The target is a hemerythrin-like domain-containing protein from Streptomyces.

Target sequence: MSPEDEATAHLLVTAAFHDAAARADEQGDPSIGDFSRAVLRQFEEHQHLEGALYAVVMRYAQEHASPEDVAALRRWMGEVTGS

Starting nanobody, numbered sequentially along the chain: QVQLQESGGGLVQAGGSLRLSCAASGNISSISVMGWYRQAPGKERELVASISGRSYPDYADSVKGRFTISRDNAKNTVYLQMNSLKPEDTAVYYCAANERRRSFLSFRNPDRVDYWGQGTQVTVSS

Folding the sequences together gives this model.
């Protein structure tokens, strides 16, 4: 696994769920905000992201990040899922 | 072009607080990362904090827990709240920004930063 791809993926995972938490707070939705912060805590502690949540990160990256970052994220997801 | 204008620097005693602001203007729709670098006399410019995408903050280890970066997207302004200031925080603080076409990691390399502010002096006395 490329160190650069791993670093990019970690930035994108954390950015995606920070964004989700911020949006939940703006909308007054504490359960989604708390969930998003729990995902971040789990990811920081264990470097693990539930497979159901990969689509959230990919959508965030496609909206906010460069094509290079999206490609790095796709490579990382393939590595961590064993595809 | 994007212009970055810093404000809020000054002289403060150790243990004190300051809040820096950086307003972005011009062709700002493509900006995806904003943040702060600092440069102490005789030292290289170093990353202090960045905020990527809409709201993801990242910090240098030396400022974690003391500094908070935030971004007001409606005002195209980024803030750096600096608490528990130490003499070693004395530096010129530069606002910096990258366009979305740059990878997020590029912001960690000052040679790959697209836009710089003019800098604001922060001096922390003991």
């Amino acid at each position: 696994m490329s160190p650069e791809d791993e670093a990019t993926a970690h930035l994108l995972v954390t950015a995606a769920f920070h964004d989700a938490a911020a949006r939940a707070d703006e909308q007054g939705d504490p359960s989604i905000g708390d969930f998003s912060r729990a995902v971040l805590r789990q990811f920081e502690e264990h470097q693990h992201l539930e497979g159901a949540l990969y689509a959230v990160v990919m959508r965030y990256a496609q909206e906010h990040a460069s094509p290079e970052d999206v490609a790095a994220l796709r490579r990382w997801m393939g590595e961590v899922t064993g595809s | 072009q994007v212009q970055l204008q810093e404000s809020g620097g000054g002289l403060v005693q150790a243990g004190g607080s300051l809040r820096l602001s950086c307003a972005a203007s011009g062709n700002i729709s493509s900006i995806s990362v904003m943040g702060w670098y600092r440069q102490a006399p005789g030292k290289e410019r170093e990353l202090v904090a960045s905020i990527s995408g809409r709201s993801y903050p990242d910090y240098a280890d030396s400022v974690k827990g003391r500094f908070t970066i935030s971004r007001d997207n409606a005002k195209n302004t980024v803030y750096l709240q600096m608490n528990s200031l130490k003499p070693e925080d004395t530096a010129v603080y530069y606002c910096a920004a990258n366009e979305r076409r740059r990878s997020f990691l590029s912001f960690r390399n000052p040679d790959r930063v697209d836009y710089w502010g003019q800098g604001t002096q922060v001096t922390v006395s003991s």

All structures and effects on binding are computed predictions, best read as informed guesses, and none has been measured.

The first step changes Ser52 to Asp and Arg54 to Ser in the nanobody's CDR2. The variant is predicted to bind more weakly than its parent, the starting design, and cannot be placed confidently. Ser52 only grazes target Tyr60, while Arg54 forms a salt bridge with target Glu26, close to the like-charged Arg23. Losing that bridge or adding an acid may be responsible.

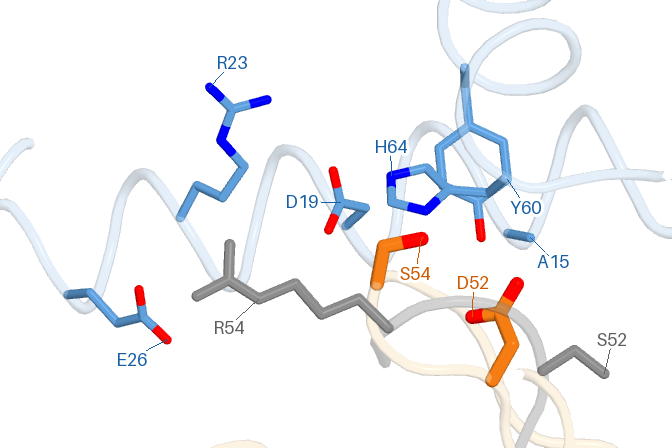
Ser52 to Asp and Arg54 to Ser, overlaid on the parent's pose near target Arg23, Glu26 and Tyr60, with old side chains gray, new ones orange and target residues blue. In every panel, a dashed line is a polar contact in that particular model; the text follows the consensus of the predictions, so the two can differ.

Changing Ser55 to Asp in CDR2 makes the modelled interface deteriorate, leaving no reliable pose. The serine hydrogen-bonds to the backbone of target His18 and Asp19. A carboxylate cannot act as a donor there and is probably repelled by Asp19.

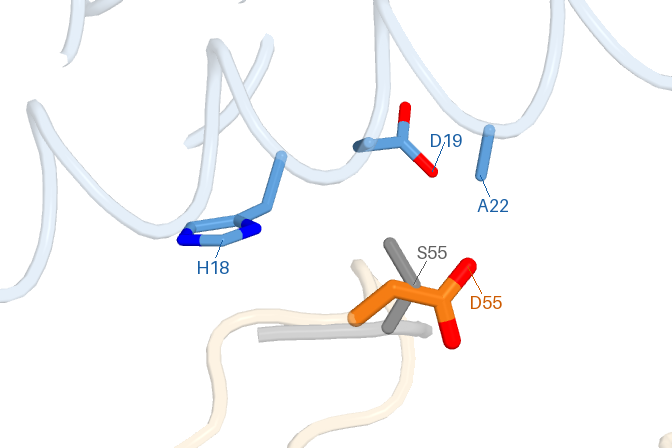
Ser55 to Asp, overlaid on the parent's pose by target His18, Asp19 and Ala22.

With Tyr56 to Thr in CDR2 and Arg108 to Tyr in CDR3, predicted binding weakens and the placement becomes uncertain. Tyr56 lies along a target helix, against Leu11, Thr14, Ala15 and His18, a stretch that threonine is probably too short to cover. Arg108 also touches Leu11, so either replacement could contribute.

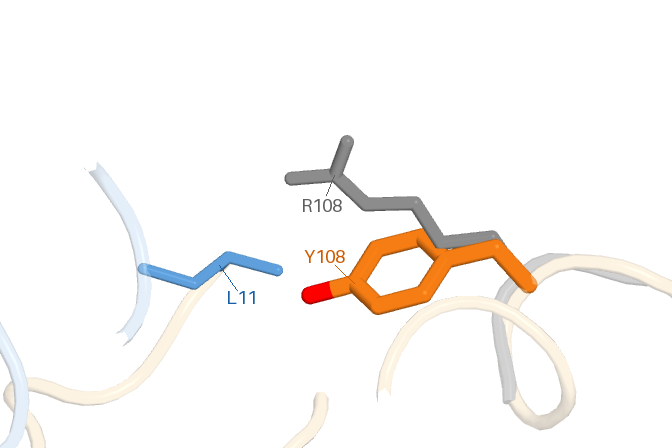
Arg108 to Tyr, overlaid on the parent's pose beside target Leu11.

Replacing Arg101 with Val in CDR3 gives a poorer modelled interface with no dependable pose. The arginine merely brushes target Ser66, so its contacts do not explain the result.

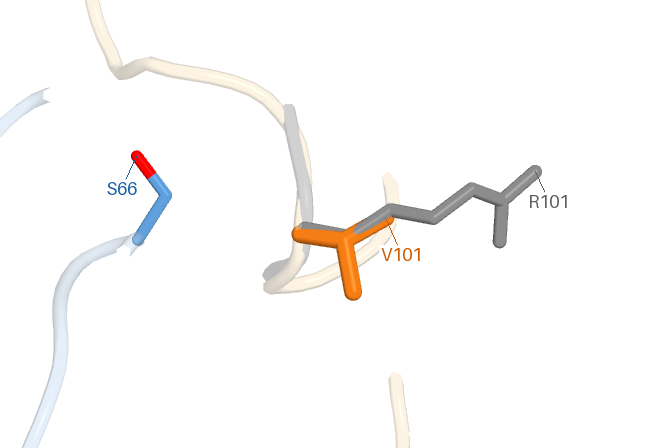
Arg101 to Val, overlaid on the parent's pose near target Ser66.

The next step combines Ser55 to Gly with Phe104 to Ala in CDR3, and is predicted to bind more weakly, with no clear docking position. Glycine lacks the hydroxyl of Ser55, and alanine lacks the ring that rests on target Leu12 and Ala65. Both losses are plausible causes.

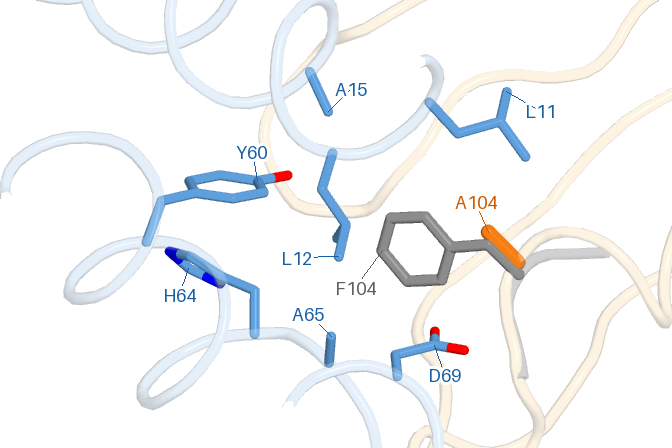
Phe104 to Ala, overlaid on the parent's pose among target Leu12, Ala65 and Asp69.

When Arg54 goes to Ser and Arg100 in CDR3 to Lys, the modelled interface deteriorates and the pose is unreliable. Arg100 hydrogen-bonds to the backbone of target Gln62, Glu63 and Ala65 and lies against His64 and Ala65. Lysine keeps the charge but may not reproduce the guanidinium group's spread of bonds, though the Arg54 salt bridge is removed too.

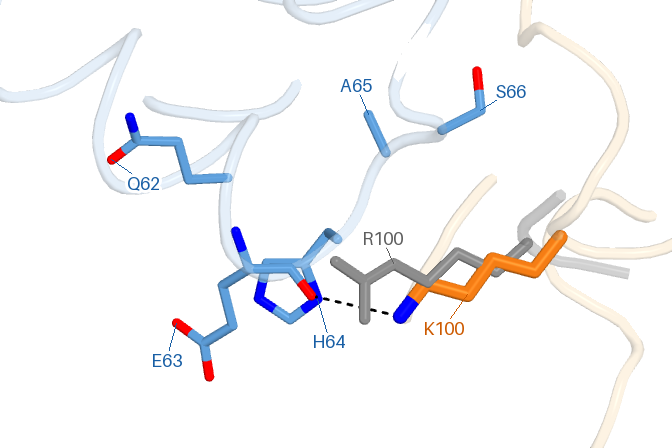
Arg100 to Lys beside target Gln62, Glu63, His64 and Ala65.

Ser52 to Leu together with Phe104 to Arg lowers predicted affinity, and no trustworthy complex emerges. Arginine brings a charge to the nonpolar surface of target Leu12 and Ala65, which is likely unfavorable and obscures any effect of the leucine.

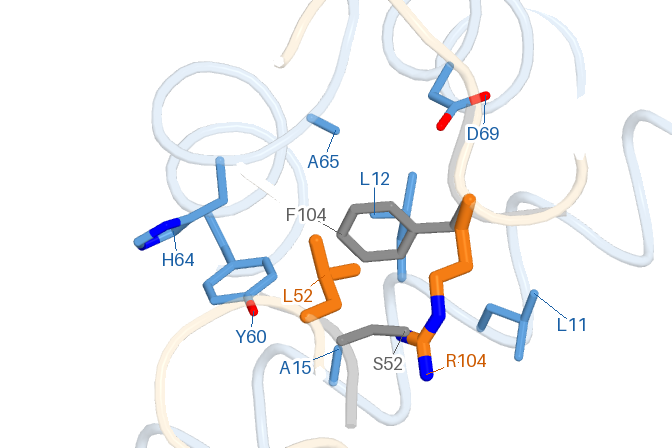
Ser52 to Leu and Phe104 to Arg among target Leu11, Leu12, Tyr60 and Ala65.

A variant carrying Tyr56 to Asp and, in CDR3, Ser103 to Gly is expected to bind more weakly, its position unresolved. Ser103 only skims target Ser66, Glu68 and Asp69. The likelier cause is a short acid replacing the ring that covers target Leu11 and Ala15.

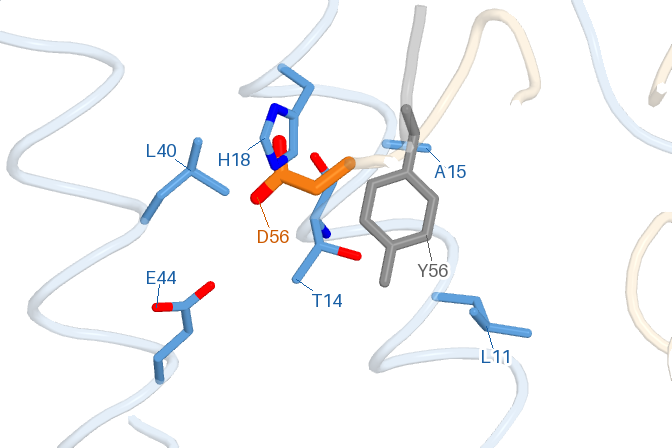
Tyr56 to Asp, overlaid on the parent's pose along target Leu11, Thr14, Ala15 and His18.

Arg101 to Gln and Arg102 to Leu, neighbors in CDR3, worsen the modelled interface and leave the pose in doubt. Both arginines hardly reach target Ser66. Their charge might suit this acidic target, but no direct contact shows it.

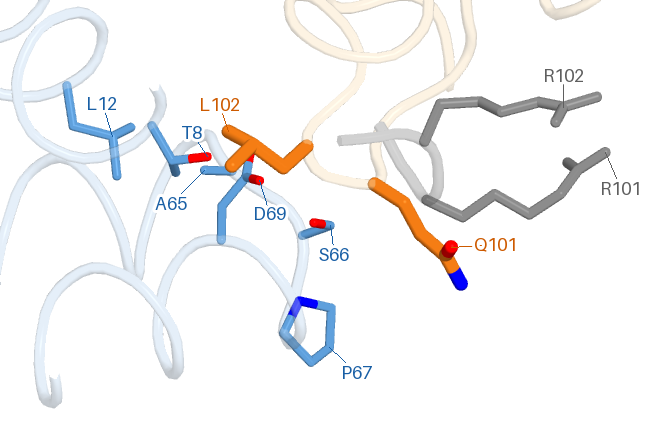
Arg101 to Gln and Arg102 to Leu, overlaid on the parent's pose near target Ser66 and Asp69.

Changing Leu105 to Tyr in CDR3 weakens predicted binding, without a confident placement. The leucine sits against target Ala7, Thr8 and Leu11. Tyrosine's shape or hydroxyl may fit this patch poorly.

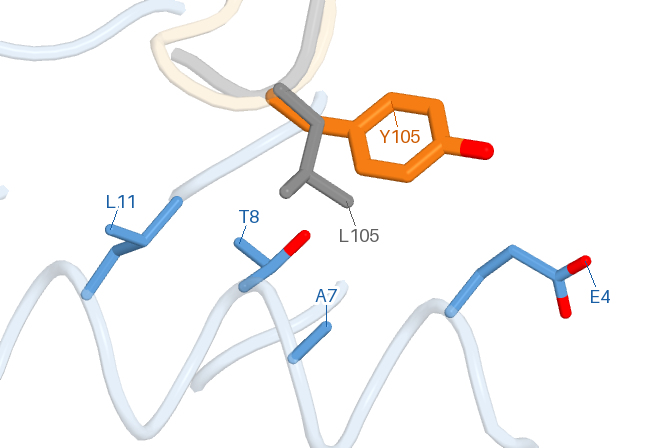
Leu105 to Tyr, overlaid on the parent's pose by target Ala7, Thr8 and Leu11.

The modelled interface deteriorates with Arg102 to Ser and Ser103 to Gln, and no firm pose is found. Both original residues make only glancing contact around target Ser66, offering little explanation.

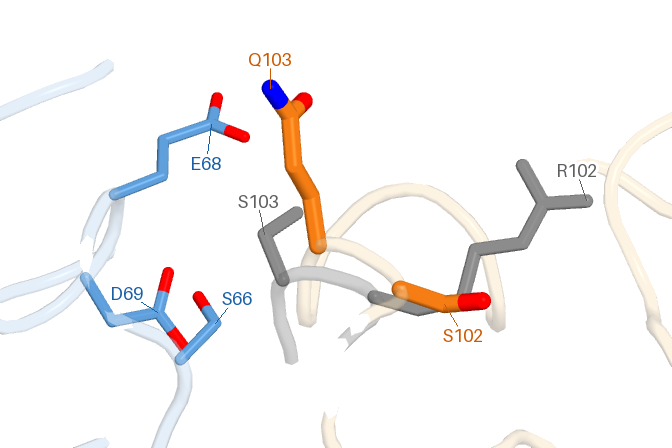
Arg102 to Ser and Ser103 to Gln, overlaid on the parent's pose near target Ser66, Glu68 and Asp69.

Ser103 to His alone is predicted to bind more weakly, again with an uncertain pose. Serine's light contacts near target Asp69 give no clear reason. Since variants with glycine and glutamine also fall behind, size alone seems an unlikely explanation.

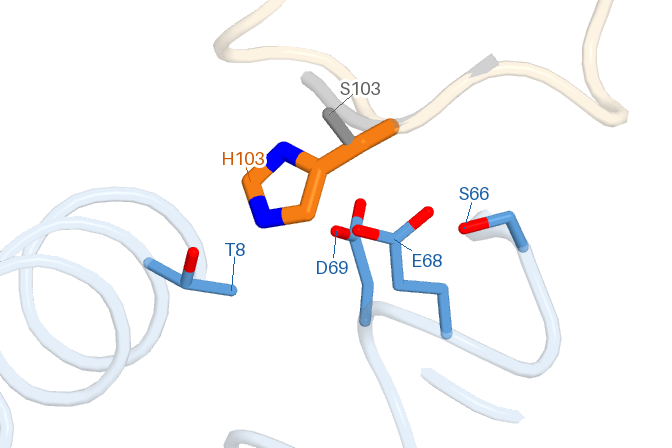
Ser103 to His, overlaid on the parent's pose near target Ser66, Glu68 and Asp69.

Pairing Tyr56 to Ile with Asp58 to Tyr in CDR2 degrades the modelled interface, and the nanobody cannot be reliably positioned. Asp58 scarcely meets target Leu11. Isoleucine is hydrophobic but lacks a flat ring, so Tyr56's shape may matter, although it is never replaced alone.

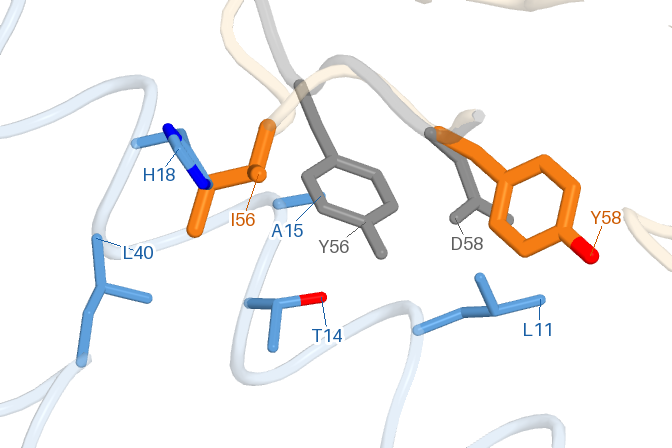
Tyr56 to Ile and Asp58 to Tyr, overlaid on the parent's pose along target Leu11, Ala15 and His18.

With Ser52 to Phe, the nanobody is predicted to bind much more tightly, and this variant replaces the starting design as the parent. Where serine only grazed target Tyr60, the ring rests on target Leu11. Binder Phe104 also gains contact with Leu11, while Leu105 and Arg108 lose theirs. The phenyl ring probably fills a nonpolar space that serine left open.

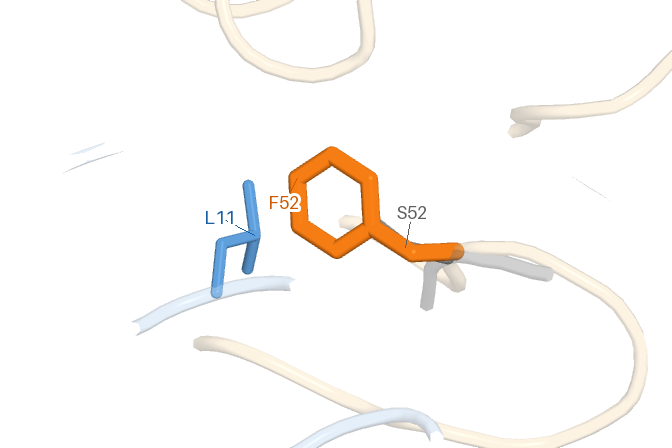
Ser52 to Phe beside target Leu11.

Changing Arg102 to Tyr makes the modelled interface deteriorate sharply, with no credible pose. The arginine only just reaches target Ser66 and Asp69, too little to explain so large an effect. Loop shape or overall charge may be involved.

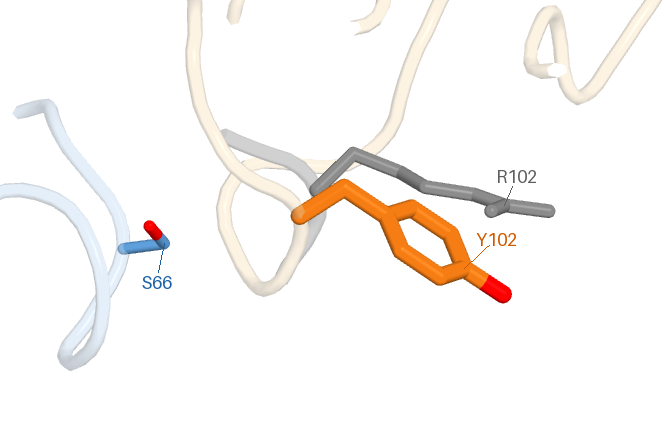
Arg102 to Tyr, overlaid on the parent's pose near target Ser66.

Val33 to Asn in CDR1, with Arg54 to Trp, greatly improves the modelled interface, and both pass into the new parent. In the previous parent, Arg54 forms salt bridges with target Asp19 and Glu26 and touches His64, but lies near Arg23. Trp54 instead lies against Asp19, Arg23 and His64, its backbone hydrogen-bonding to Asp19 and Tyr60. Binder Ser103 and Phe104 gain packing on target Glu68 and Asp69, respectively.

Tryptophan plausibly removes the charge repulsion while supplying a broad surface, which serine could not. Position 33 has no steady target contact either way, but an indirect contribution cannot be excluded.

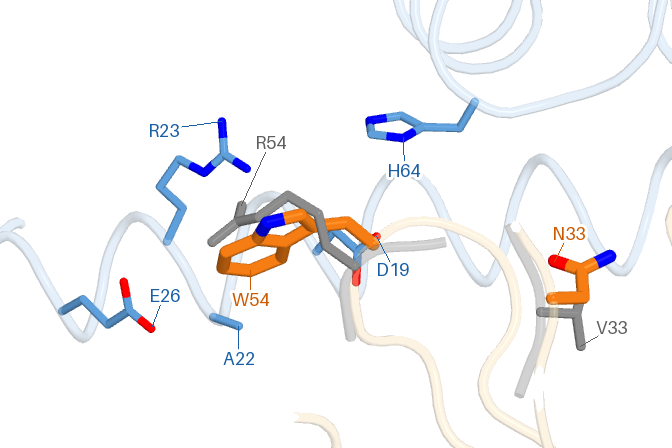
Val33 to Asn and Arg54 to Trp, with target Asp19, Arg23, Glu26 and His64.

Ser32 to Asp in CDR1, combined with Phe52 to Tyr, is predicted to bind more weakly, so the parent stays. Residue 32 still just grazes target His64, and Tyr52 still meets Leu11. However, Trp54 loses its bond to target Tyr60 and its contact with His64, and Tyr56 loses a backbone hydrogen bond to target Asp19. The added hydroxyl or acid may shift CDR2.

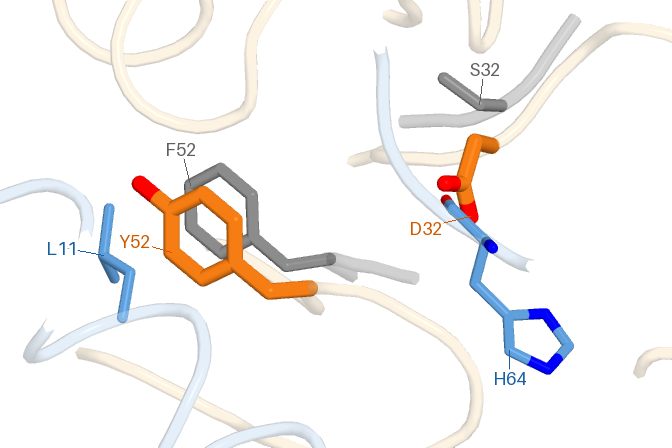
Ser32 to Asp and Phe52 to Tyr, with target Leu11 and His64.

After Phe104 to Leu and Leu105 to Trp, the modelled interface improves, and both are carried forward. Leu104 retains contact with target Leu11, Leu12 and Asp69, including its backbone hydrogen bond to Asp69, but gives up His64 and Ala65. Trp105 keeps target Ala7 and Thr8, trades Glu4 for Leu11, and hydrogen-bonds to Thr8.

Binder Phe52 now also reaches target Leu12, Ala15 and Tyr60, perhaps because the smaller leucine makes room. These gains apparently outweigh Trp54's lost contacts with target Tyr60 and His64, and Ser103's with Glu68. Neither replacement can be credited separately.

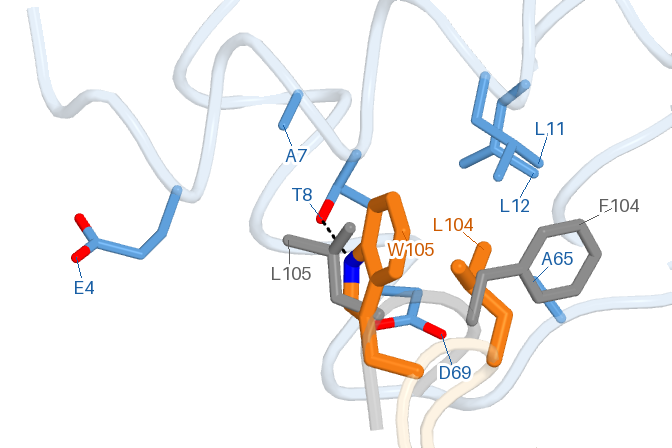
Phe104 to Leu and Leu105 to Trp among target Ala7, Thr8, Leu11, Leu12 and Asp69.

Arg100 to Trp with Arg101 to Ser is predicted to bind far more weakly and yields no convincing pose. Tryptophan probably cannot reproduce Arg100's hydrogen bonds to the backbone of target Gln62 and Ala65. Losing Arg101 may also count, as its earlier replacement with valine suggests.

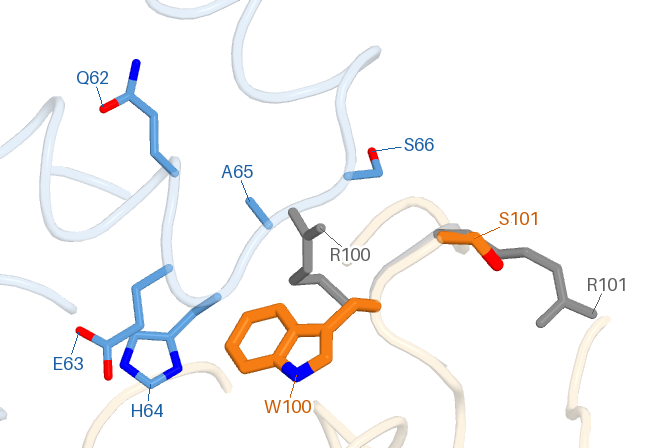
Arg100 to Trp and Arg101 to Ser, overlaid on the parent's pose by target Gln62, His64, Ala65 and Ser66.

The best design overall carries Val33 to Asn, Ser52 to Phe, Arg54 to Trp, Phe104 to Leu and Leu105 to Trp. Its interface is modelled with confidence, and it is predicted to bind much more tightly than the starting nanobody.

Final sequence: QVQLQESGGGLVQAGGSLRLSCAASGNISSISNMGWYRQAPGKERELVASIFGWSYPDYADSVKGRFTISRDNAKNTVYLQMNSLKPEDTAVYYCAANERRRSLWSFRNPDRVDYWGQGTQVTVSS

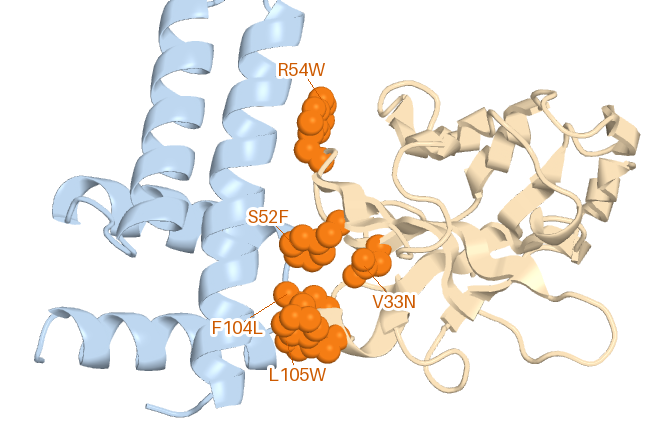
The whole final complex, with the target pale blue, the nanobody pale orange and side chains that differ from the start as orange spheres.

The predictions favor a binder that covers the target's helical surface around Leu11, Leu12 and Ala15 with hydrophobic side chains. Phenylalanine at binder position 52 has the clearest support, and ultimately also reaches target Tyr60, His64 and Ala65. Around it, the models favor Tyr56 along the helix, with Pro57 on target His18, and the pair Leu104 and Trp105 spanning target Ala7 to Leu12. Trp54, tested only alongside Asn33, supplies a broad, uncharged face against target Asp19 and Arg23.

The favored polar contacts are Ser55 bonding to target Asp19, Arg100 to the backbone of Gln62 and Ala65, and Ser103 and the backbone of residue 104 to Asp69. The predictions argue against an acid at 55, tyrosine at 105, histidine at 103 and removal of Arg101 or Arg102, however slight those arginines' contacts. Less certainly, because they come in pairs, they disfavor aspartate or tyrosine at 52, serine at 54, nonaromatic residues at 56, replacement of Arg100, and alanine or arginine at 104.